# Mutating an antibody against a PTS EIIB type-3 domain-containing protein

The target, a PTS EIIB type-3 domain-containing protein from Erysipelotrichales: MKILLVCAGGLSSSIVMKKVRKYGEEIGEDIVIEAVGVADCEEEAQKGYDCVLTAPQVRNRFKELQKMVSIPIEAMAPQDYAIGNAKNIVALAKKISAGKA

The starting antibody Fv: VH: QVHLVQSGSELKKPGASVKVSCKASGYLSTIYHIKWVRQAPGQGLEWMGWINVRNDNTAYAQGFTGRFVFSLDTSVDTAFLEISSLKTEDTGIYYCATRAPISASGRGGDGDVPAVWGRGTLVTVSS VL: QSVLTQPPSASGTPGQSVNISCSGSSSNIGKYVVYWYQQLPGTAPKLLIYRDNKRPSGVPDRFSGSKSDTSASLAISGLRSEDEADYYCATFGGKAGALLFGGGTKLTVL

This is the structural model for those sequences.
């Protein structure tokens, strides 16, 4: 599972990514997560990711981001991002990536 | 299915311009980027860049940031590659390509890489 | 020359197996997934393998891909005369997000 996180940057995205990677280890799954800003999203999303998840700070640009990426994209719930709820974040990634054929 | 139909061969002199077309048909709702790839005679594949049919954004690989222009006419589902000030080294086959279509329930899969290709347009530049 | 290195040619007889190598670096194959394309004479490239080792619908299972560290390999088992083509590996890691293609391998089936 390879997740692209679109965010405004800063320490909160680093914490979320750490928790997601640790959760992957705990459940015995290879979970890769990388973060980019809006400006780099279109190019990076073409590089073999399974899905895109957007942080709450970029929610006002979600429709713009939807036009940029041809892989599944969804906004994270603000509470899941805020606490770094890795179980819910990974479940969302799996849900929107389901049916990749 | 998605199909890409490219315009026919072109024979040009140095200094002229050419405009290659790439008409998309079929299930287009999952198509975002039309990618362009060059193949010089007897050579391998070379990435040129892409245009996004949803927002008109473009990206050009190094070496293609000058005389090469991607454009769209969305009224006829057609992407274009225009090459100005043609040189003999521009001779080659120019392909357009896009990702494989996905069902409405499955948007993942192969990702956004060339999977559906046009047949290519041969551009010959000769004095 | 290409950043991704492939042998310029390979050969085999019908029924045999062949491997086509693709050598890169930690900045490309070591970081990104690998794709393989088949180009039959006079035709456009066809996606043969994606995400290192997966086959699109319609690609026979005698085509398989693998990756180890900074190298990738395409294996073709049960060679047939219709497999005579050029084969390209591809991955990301180029400047400005360009998709890197290998130099190609011409496969001859004798």
């Amino acid at each position: 599972m390879k997740i692209l996180l679109v965010c405004a940057g800063g320490l909160s995205s680093s914490i979320v990514m750490k928790k997601v990677r640790k959760y992957g280890e705990e459940i015995g799954e290879d979970i890769v997560i990388e973060a980019v800003g809006v400006a780099d999203c279109e190019e990076e999303a073409q590089k073999g990711y399974d899905c895109v998840l957007t942080a709450p700070q970029v929610r006002n640009r979600f429709k713009e981001l939807q036009k940029m990426v041809s892989i599944p994209i969804e906004a994270m719930a603000p509470q899941d991002y805020a606490i770094g709820n890795a179980k819910n974040i990974v479940a969302l990634a799996k849900k929107i990536s389901a049916g990749k054929a | 299915q998605v199909h890409l139909v490219q315009s026919g061969s072109e024979l040009k002199k140095p200094g002229a311009s050419v405009k290659v077309s790439c008409k998309a048909s079929g299930y287009l709702s999952t198509i975002y980027h039309i990618k362009w790839v060059r193949q010089a005679p007897g050579q391998g594949l070379e990435w040129m860049g892409w245009i996004n049919v949803r927002n008109d954004n473009t990206a050009y690989a190094q070496g293609f940031t000058g005389r090469f222009v991607f454009s769209l006419d969305t009224s006829v589902d057609t992407a274009f590659l225009e090459i100005s000030s043609l040189k003999t080294e521009d001779t080659g086959i120019y392909y357009c390509a896009t990702r494989a279509p996905i069902s409405a329930s499955g948007r993942g899969g192969d990702g956004d890489v060339p999977a559906v290709w046009g047949r290519g347009t041969l551009v010959t530049v000769s004095s | 020359q290409s950043v991704l290195t492939q042998p310029p040619s390979a050969s085999g007889t019908p029924g045999q197996s062949v491997n086509i190598s693709c050598s890169g670096s930690s900045s490309n194959i070591g970081k990104y997934v690998v794709y393989w394309y088949q180009q039959l004479p006079g035709t456009a490239p066809k996606l043969l393998i994606y995400r290192d080792n997966k086959r699109p619908s319609g690609v026979p299972d005698r085509f398989s891909g693998s990756k180890s560290d900074t190298s990738a390999s395409l294996a073709i088992s049960g060679l047939r005369s219709e497999d005579e083509a050029d084969y390209y590996c591809a991955t990301f890691g180029g400047k400005a997000g360009a998709l890197l293609f290998g130099g190609g391998t011409k496969l001859t089936v004798l």

The site joins two stretches of the target, each running from a helix into a loop: roughly Glu42 to Asp50, and Gln66 to Pro72. Binder residues carry H: (heavy chain) or L: (light chain), and target residues have no prefix. Numbering is sequential along each chain.

All structures and binding changes here are computed, and none has been checked by measurement. Each variant is made from and compared with the template, the best design so far.

## H:Arg54 to Ala

Does the binder attach better after this mutation?

Prediction: No, it attaches far less well, and the template stays. H:Arg54, in CDR-H2, lies against Lys67, whereas alanine finds no lasting contact. The binder shifts, losing the H:Lys35 hydrogen bond to Gln46 and the H:Asn52 packing against Glu42. A long side chain here probably steadies the wider interface.

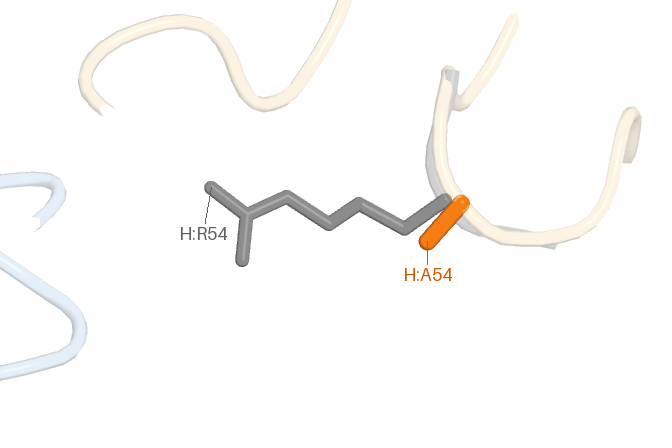
H:Arg54 to Ala, with the old binder overlaid on the new pose, the old side chain gray and the new orange; target residues, otherwise blue, are too distant to appear. Only one of the repeated predictions is pictured each time, with dashes for its possible hydrogen bonds; the discussion ignores those that don't recur across predictions.

## H:Asn52 to Trp, H:Ile102 to Thr, H:Gly109 to Glu

Do these mutations improve recognition of the target?

Prediction: No, recognition worsens greatly. In the template, CDR-H2's H:Asn52 hydrogen-bonds to Glu42 and the Lys67 backbone, while CDR-H3's H:Ile102 and H:Gly109 only graze Ser70 and Lys100, respectively. The variant cannot be placed reliably. Bulky tryptophan may break the bridge between the two stretches, but its effect is not isolated.

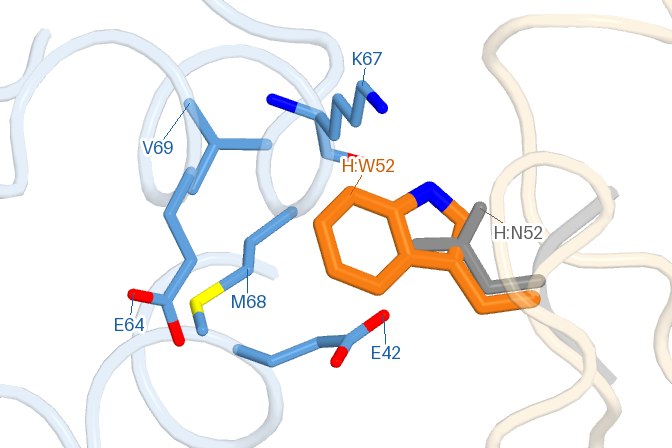
H:Asn52 to Trp, overlaid on the template's pose near Glu42 and Lys67.

## H:Tyr32 to Gly

In which direction, if any, does binding change?

Prediction: Sharply downward. The H:Tyr32 ring, in CDR-H1, rests against Lys67, Val69 and Ser70. With glycine, no dependable binding arrangement emerges. Removing the side chain probably leaves this patch uncovered and loosens the loop.

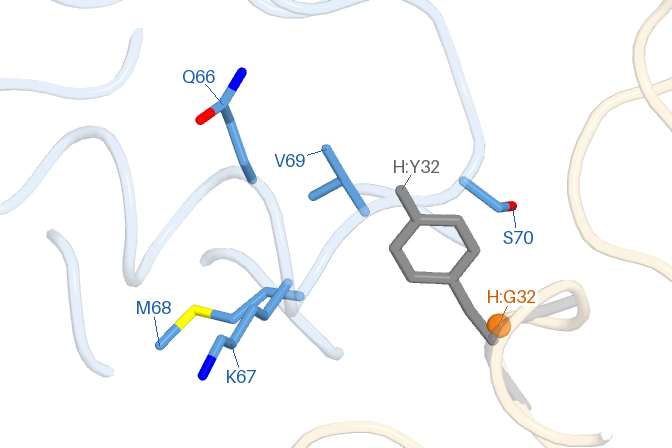
H:Tyr32 to Gly, overlaid on the template's pose near Lys67, Val69 and Ser70.

## H:Gly108 to Tyr, L:Ala96 to His, L:Gly97 to His

Is this variant worth pursuing for binding?

Prediction: Not for binding; it is about unchanged, so the template stays. In CDR-H3, tyrosine settles against Ile71 and Pro72, where glycine offers little contact. In CDR-L3, L:His96 loses alanine's faint contact with Glu43, and L:His97 loses the backbone hydrogen bond to it. Gains and losses may cancel.

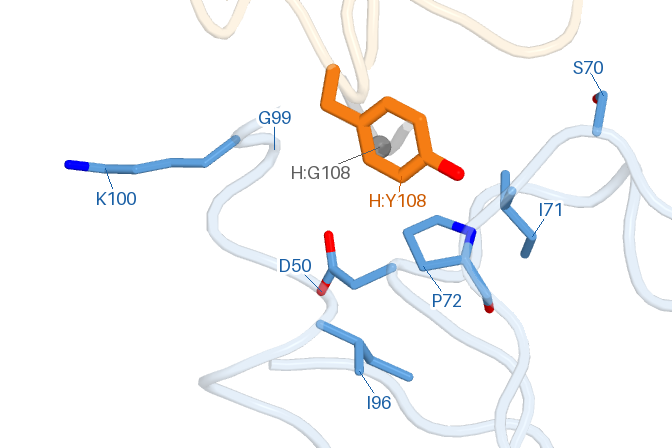
H:Gly108 to Tyr, with Ile71, Pro72 and Lys100.

## H:Asn55 to Glu, L:Arg51 to Lys, L:Ala96 to Val

After these mutations, does the binder attach better than before?

Prediction: No, it attaches far less well. In CDR-L2, lysine keeps arginine's salt bridge to Asp50 but loses its hydrogen bonds to the Gly48 and Tyr49 backbones. Two marginal contacts grow: H:Glu55, in CDR-H2, meets Lys67, and the L:Val96 backbone bonds to Glu43. However, the binder shifts and H:Asn52 no longer nestles against Glu42. This variant alone cannot apportion the blame.

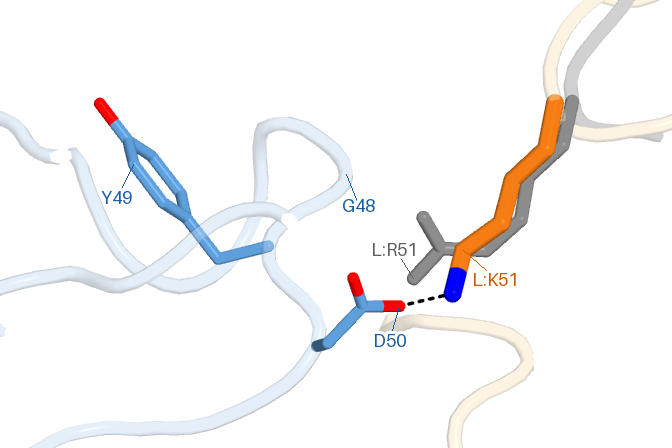
L:Arg51 to Lys, with Gly48, Tyr49 and Asp50.

## H:Tyr32 to Glu, H:Gly111 to Ala, L:Ala96 to Ser

Does this combination confer improved recognition?

Prediction: No, recognition worsens. H:Glu32 retains Ser70 but gives up Lys67 and Val69, suggesting that a carboxylate replaces the ring's packing poorly. In CDR-H3, H:Ala111 reaches Lys47 and H:Asp112 gains a backbone bond to Gln46, while L:Ser96, like alanine, just brushes Glu43. Hydrogen bonds from H:Lys35 to Gln46, H:Arg99 to the Ser70 backbone and L:Arg51 to the Gly48 backbone disappear. Any of the mutations could contribute.

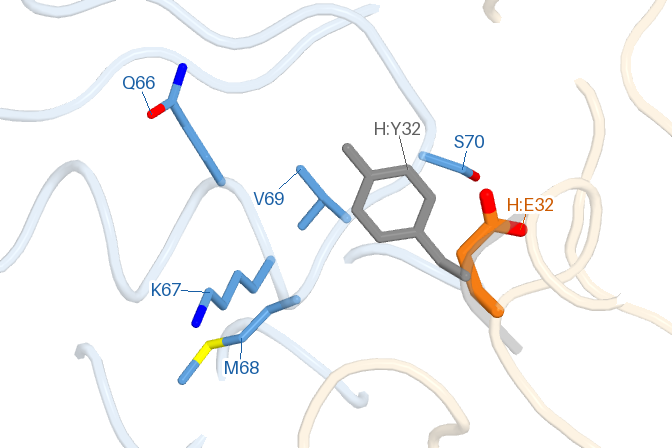
H:Tyr32 to Glu, with Lys67, Val69 and Ser70.

## H:Arg54 to Lys, L:Ala96 to Ser, L:Gly97 to Ser

Which way, if at all, does binding move?

Prediction: Upward: binding improves, and this variant becomes the template. H:Lys54 preserves the contact with Lys67. L:Ser96 exchanges a faint Glu43 contact for a backbone hydrogen bond to Lys47, and L:Ser97 packs against Glu43 in place of glycine's backbone bond. Small polar residues plausibly suit this charged helix, though no single mutation can be credited.

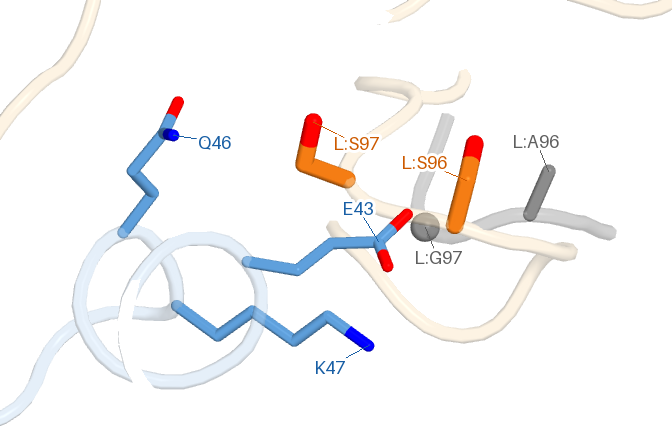
L:Gly97 to Ser and L:Ala96 to Ser, with Glu43, Gln46 and Lys47.

## H:Lys35 to Met

Is this mutation worth pursuing for binding?

Prediction: No, the variant binds far worse. H:Lys35, in CDR-H1, donates a hydrogen bond to Gln46; methionine lacks the amine and holds no stable contact. Bonds from H:Tyr32 and H:Arg99 to the Gln66 and Ser70 backbones also vanish. New ones, from H:Trp50 to Gln46 and L:Gly94 to Lys47, apparently cannot compensate.

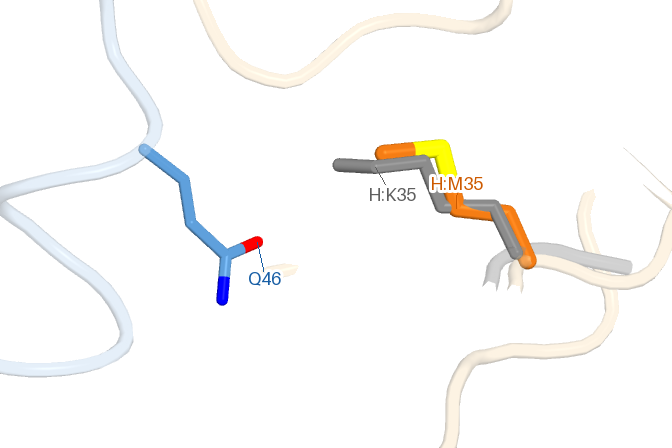
H:Lys35 to Met, with Gln46.

## L:Tyr32 to Arg, L:Phe92 to Tyr, L:Ser97 to Gly

Do these mutations make the binder attach better?

Prediction: No, it attaches less well. In CDR-L1, arginine keeps tyrosine's contact with Lys47 and adds a salt bridge to Glu44, but brings positive charge close to Lys2 and Lys47. L:Tyr92 keeps the ring's packing and adds a bond to the Gln46 backbone, while L:Gly97 loses serine's fit against Glu43. Repulsion, lost packing or both may outweigh the new bonds.

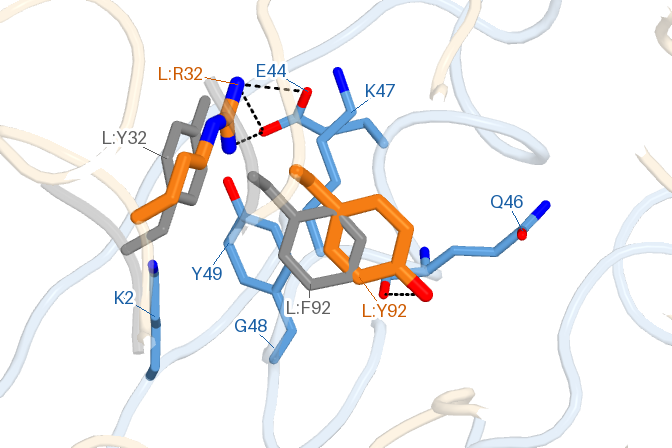
L:Tyr32 to Arg and L:Phe92 to Tyr, with Lys2, Glu44, Gln46 and Lys47.

## H:Tyr32 to Leu

Does this mutation improve recognition?

Prediction: No; recognition is essentially unaffected, and tyrosine stays. Leucine loses the hydrogen bond to the Gln66 backbone but still covers Lys67, Val69 and Ser70, and reaches Met68. The L:Gly94 and L:Lys95 backbones gain bonds to Lys47. Alongside the glycine and glutamate variants, this suggests that hydrophobic bulk matters more here than aromaticity.

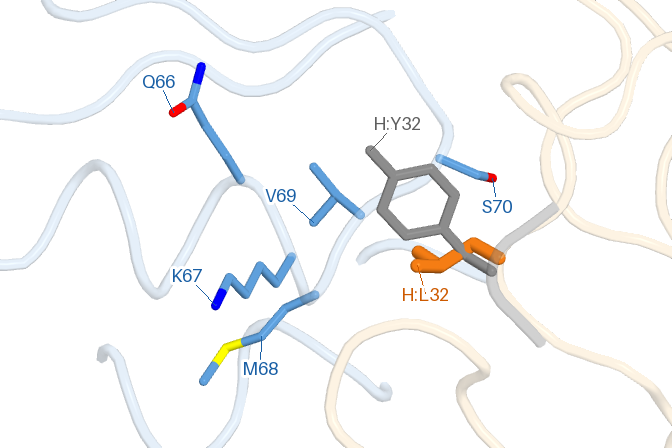
H:Tyr32 to Leu, with Gln66 through Ser70.

## H:Asn55 to Glu

What is the direction of any change in binding?

Prediction: Downward: binding deteriorates greatly. H:Asn55 only skims Glu42, Lys67 and Met68, and the variant's placement is too uncertain for contacts to explain the loss. Repulsion from Glu42 is one possibility. This mutation may also account for the earlier decline in the combination containing it.

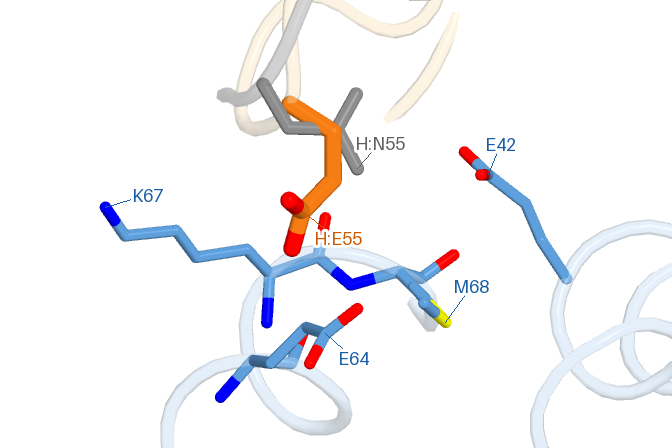
H:Asn55 to Glu, overlaid on the template's pose near Glu42, Glu64 and Lys67.

## L:Phe92 to Gly

Does this variant merit pursuing for binding?

Prediction: No, it binds worse. The CDR-L3 phenylalanine sits against Gln46 and Lys47, whereas glycine scarcely reaches Gln46, and the binder docks differently. The ring probably supports the nonpolar stems of those side chains.

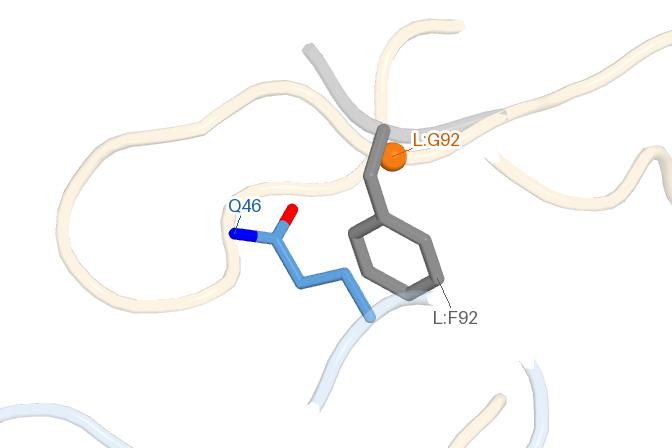
L:Phe92 to Gly near Gln46, with the old binder overlaid on the new pose.

## H:Gly108 to Asn, L:Tyr32 to Phe, L:Val33 to Met

With these mutations, does the binder attach better?

Prediction: Yes, it attaches better, and all three enter the template. H:Asn108 turns glancing contacts into packing against Asp50, Ile71 and Pro72, and bonds to the Asp50 backbone. In CDR-L1, L:Phe32 keeps the Lys47 contact, and L:Met33 remains peripheral, near Gly48 and Lys2. Elsewhere, H:Trp50, H:Asn55 and L:Gly94 gain contacts, while H:Arg99 and L:Phe92 lose some. This comparison cannot separate the mutations.

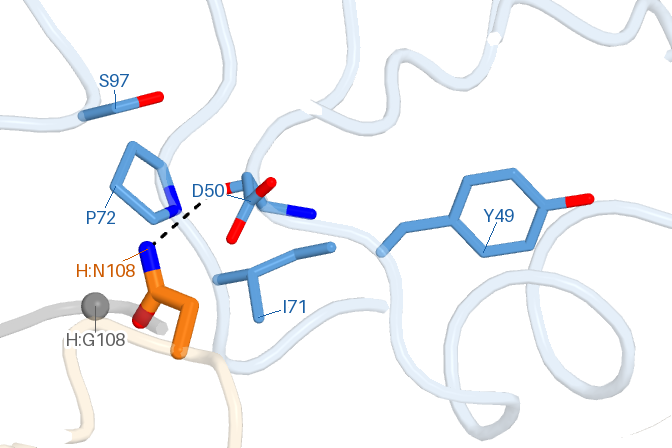
H:Gly108 to Asn, with Asp50, Ile71 and Pro72.

## H:Asn55 to Pro

Does proline here confer improved recognition?

Prediction: No, recognition worsens greatly. Asparagine now leans on Lys67; proline meets Gln66 instead, with the binder differently oriented. Its constrained backbone may reshape CDR-H2, disturbing the neighbours that hold Glu42.

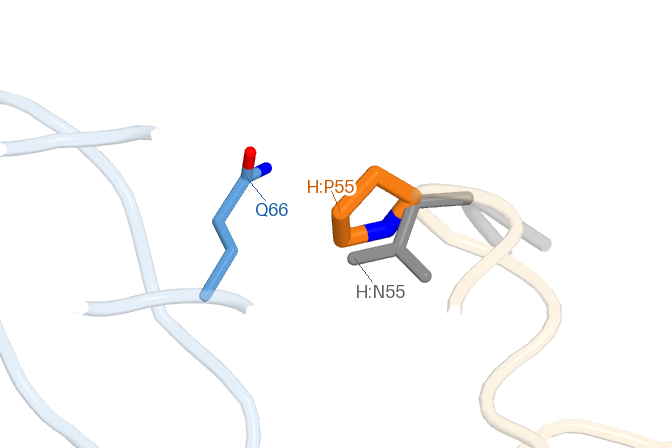
H:Asn55 to Pro near Gln66, with the old binder overlaid on the new pose.

## H:Asn108 to Gly

In which direction, if any, does this reversion move binding?

Prediction: Upward: binding improves, and glycine is kept. Asparagine's packing and Asp50 hydrogen bond go, as do L:Arg51's links to Gly48 and Asp50 and H:Trp50's contact with Glu43. In return, H:Ile102 meets Ile71, and H:Asp112 bonds to Gln46 backbone to backbone. Contacts alone do not explain the gain; glycine may let CDR-H3 settle with less strain. The earlier improvement therefore appears to come from L:Phe32, L:Met33 or both.

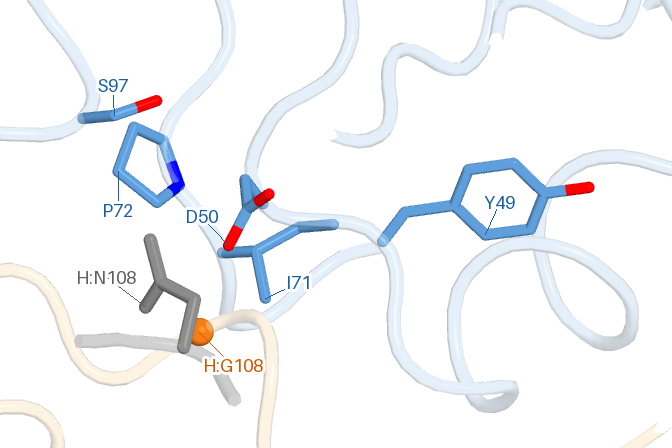
H:Asn108 to Gly, with Tyr49, Asp50, Ile71 and Pro72.

## What this target wants from a binder

The best design overall: VH: QVHLVQSGSELKKPGASVKVSCKASGYLSTIYHIKWVRQAPGQGLEWMGWINVKNDNTAYAQGFTGRFVFSLDTSVDTAFLEISSLKTEDTGIYYCATRAPISASGRGGDGDVPAVWGRGTLVTVSS VL: QSVLTQPPSASGTPGQSVNISCSGSSSNIGKFMVYWYQQLPGTAPKLLIYRDNKRPSGVPDRFSGSKSDTSASLAISGLRSEDEADYYCATFGGKSSALLFGGGTKLTVL

It carries H:Arg54 to Lys, L:Tyr32 to Phe, L:Val33 to Met, L:Ala96 to Ser and L:Gly97 to Ser. It is predicted to bind far better than the starting antibody, through a confidently modelled interface.

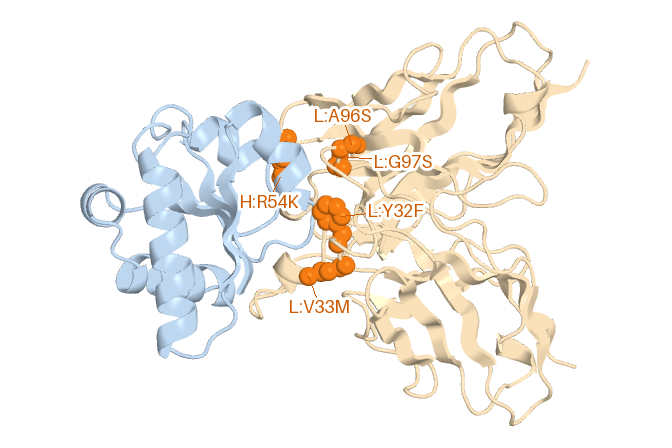
The final complex, with the target pale blue, the binder pale orange and side chains that differ from the start as orange spheres.

Along Lys67 to Ser70, the predictions favor hydrophobic bulk at H:32, either Tyr or Leu, and a long side chain at H:54, either Lys or Arg. Around Glu42 and Gln46, they favor hydrogen-bond donors. H:His33, H:Asn52 and H:Asn57 supply these, although none is tested alone. Lysine is strongly preferred to methionine at H:35, even though its Gln46 bond is absent from the final model.

Along Glu43 to Gly48, they favor phenylalanines at L:32 and L:92 against Lys47, methionine at L:33, and serines at L:96 and L:97, with the CDR-L3 backbone bonding to Lys47. Apart from L:92, that evidence comes from combined mutations.

The predictions argue against stripping side chains from H:32, H:54 or L:92, and against Glu or Pro at H:55. Less certainly, they disfavor Trp at H:52 and positive charge at L:32. At H:108 they prefer glycine to asparagine, even though asparagine touches more of the target.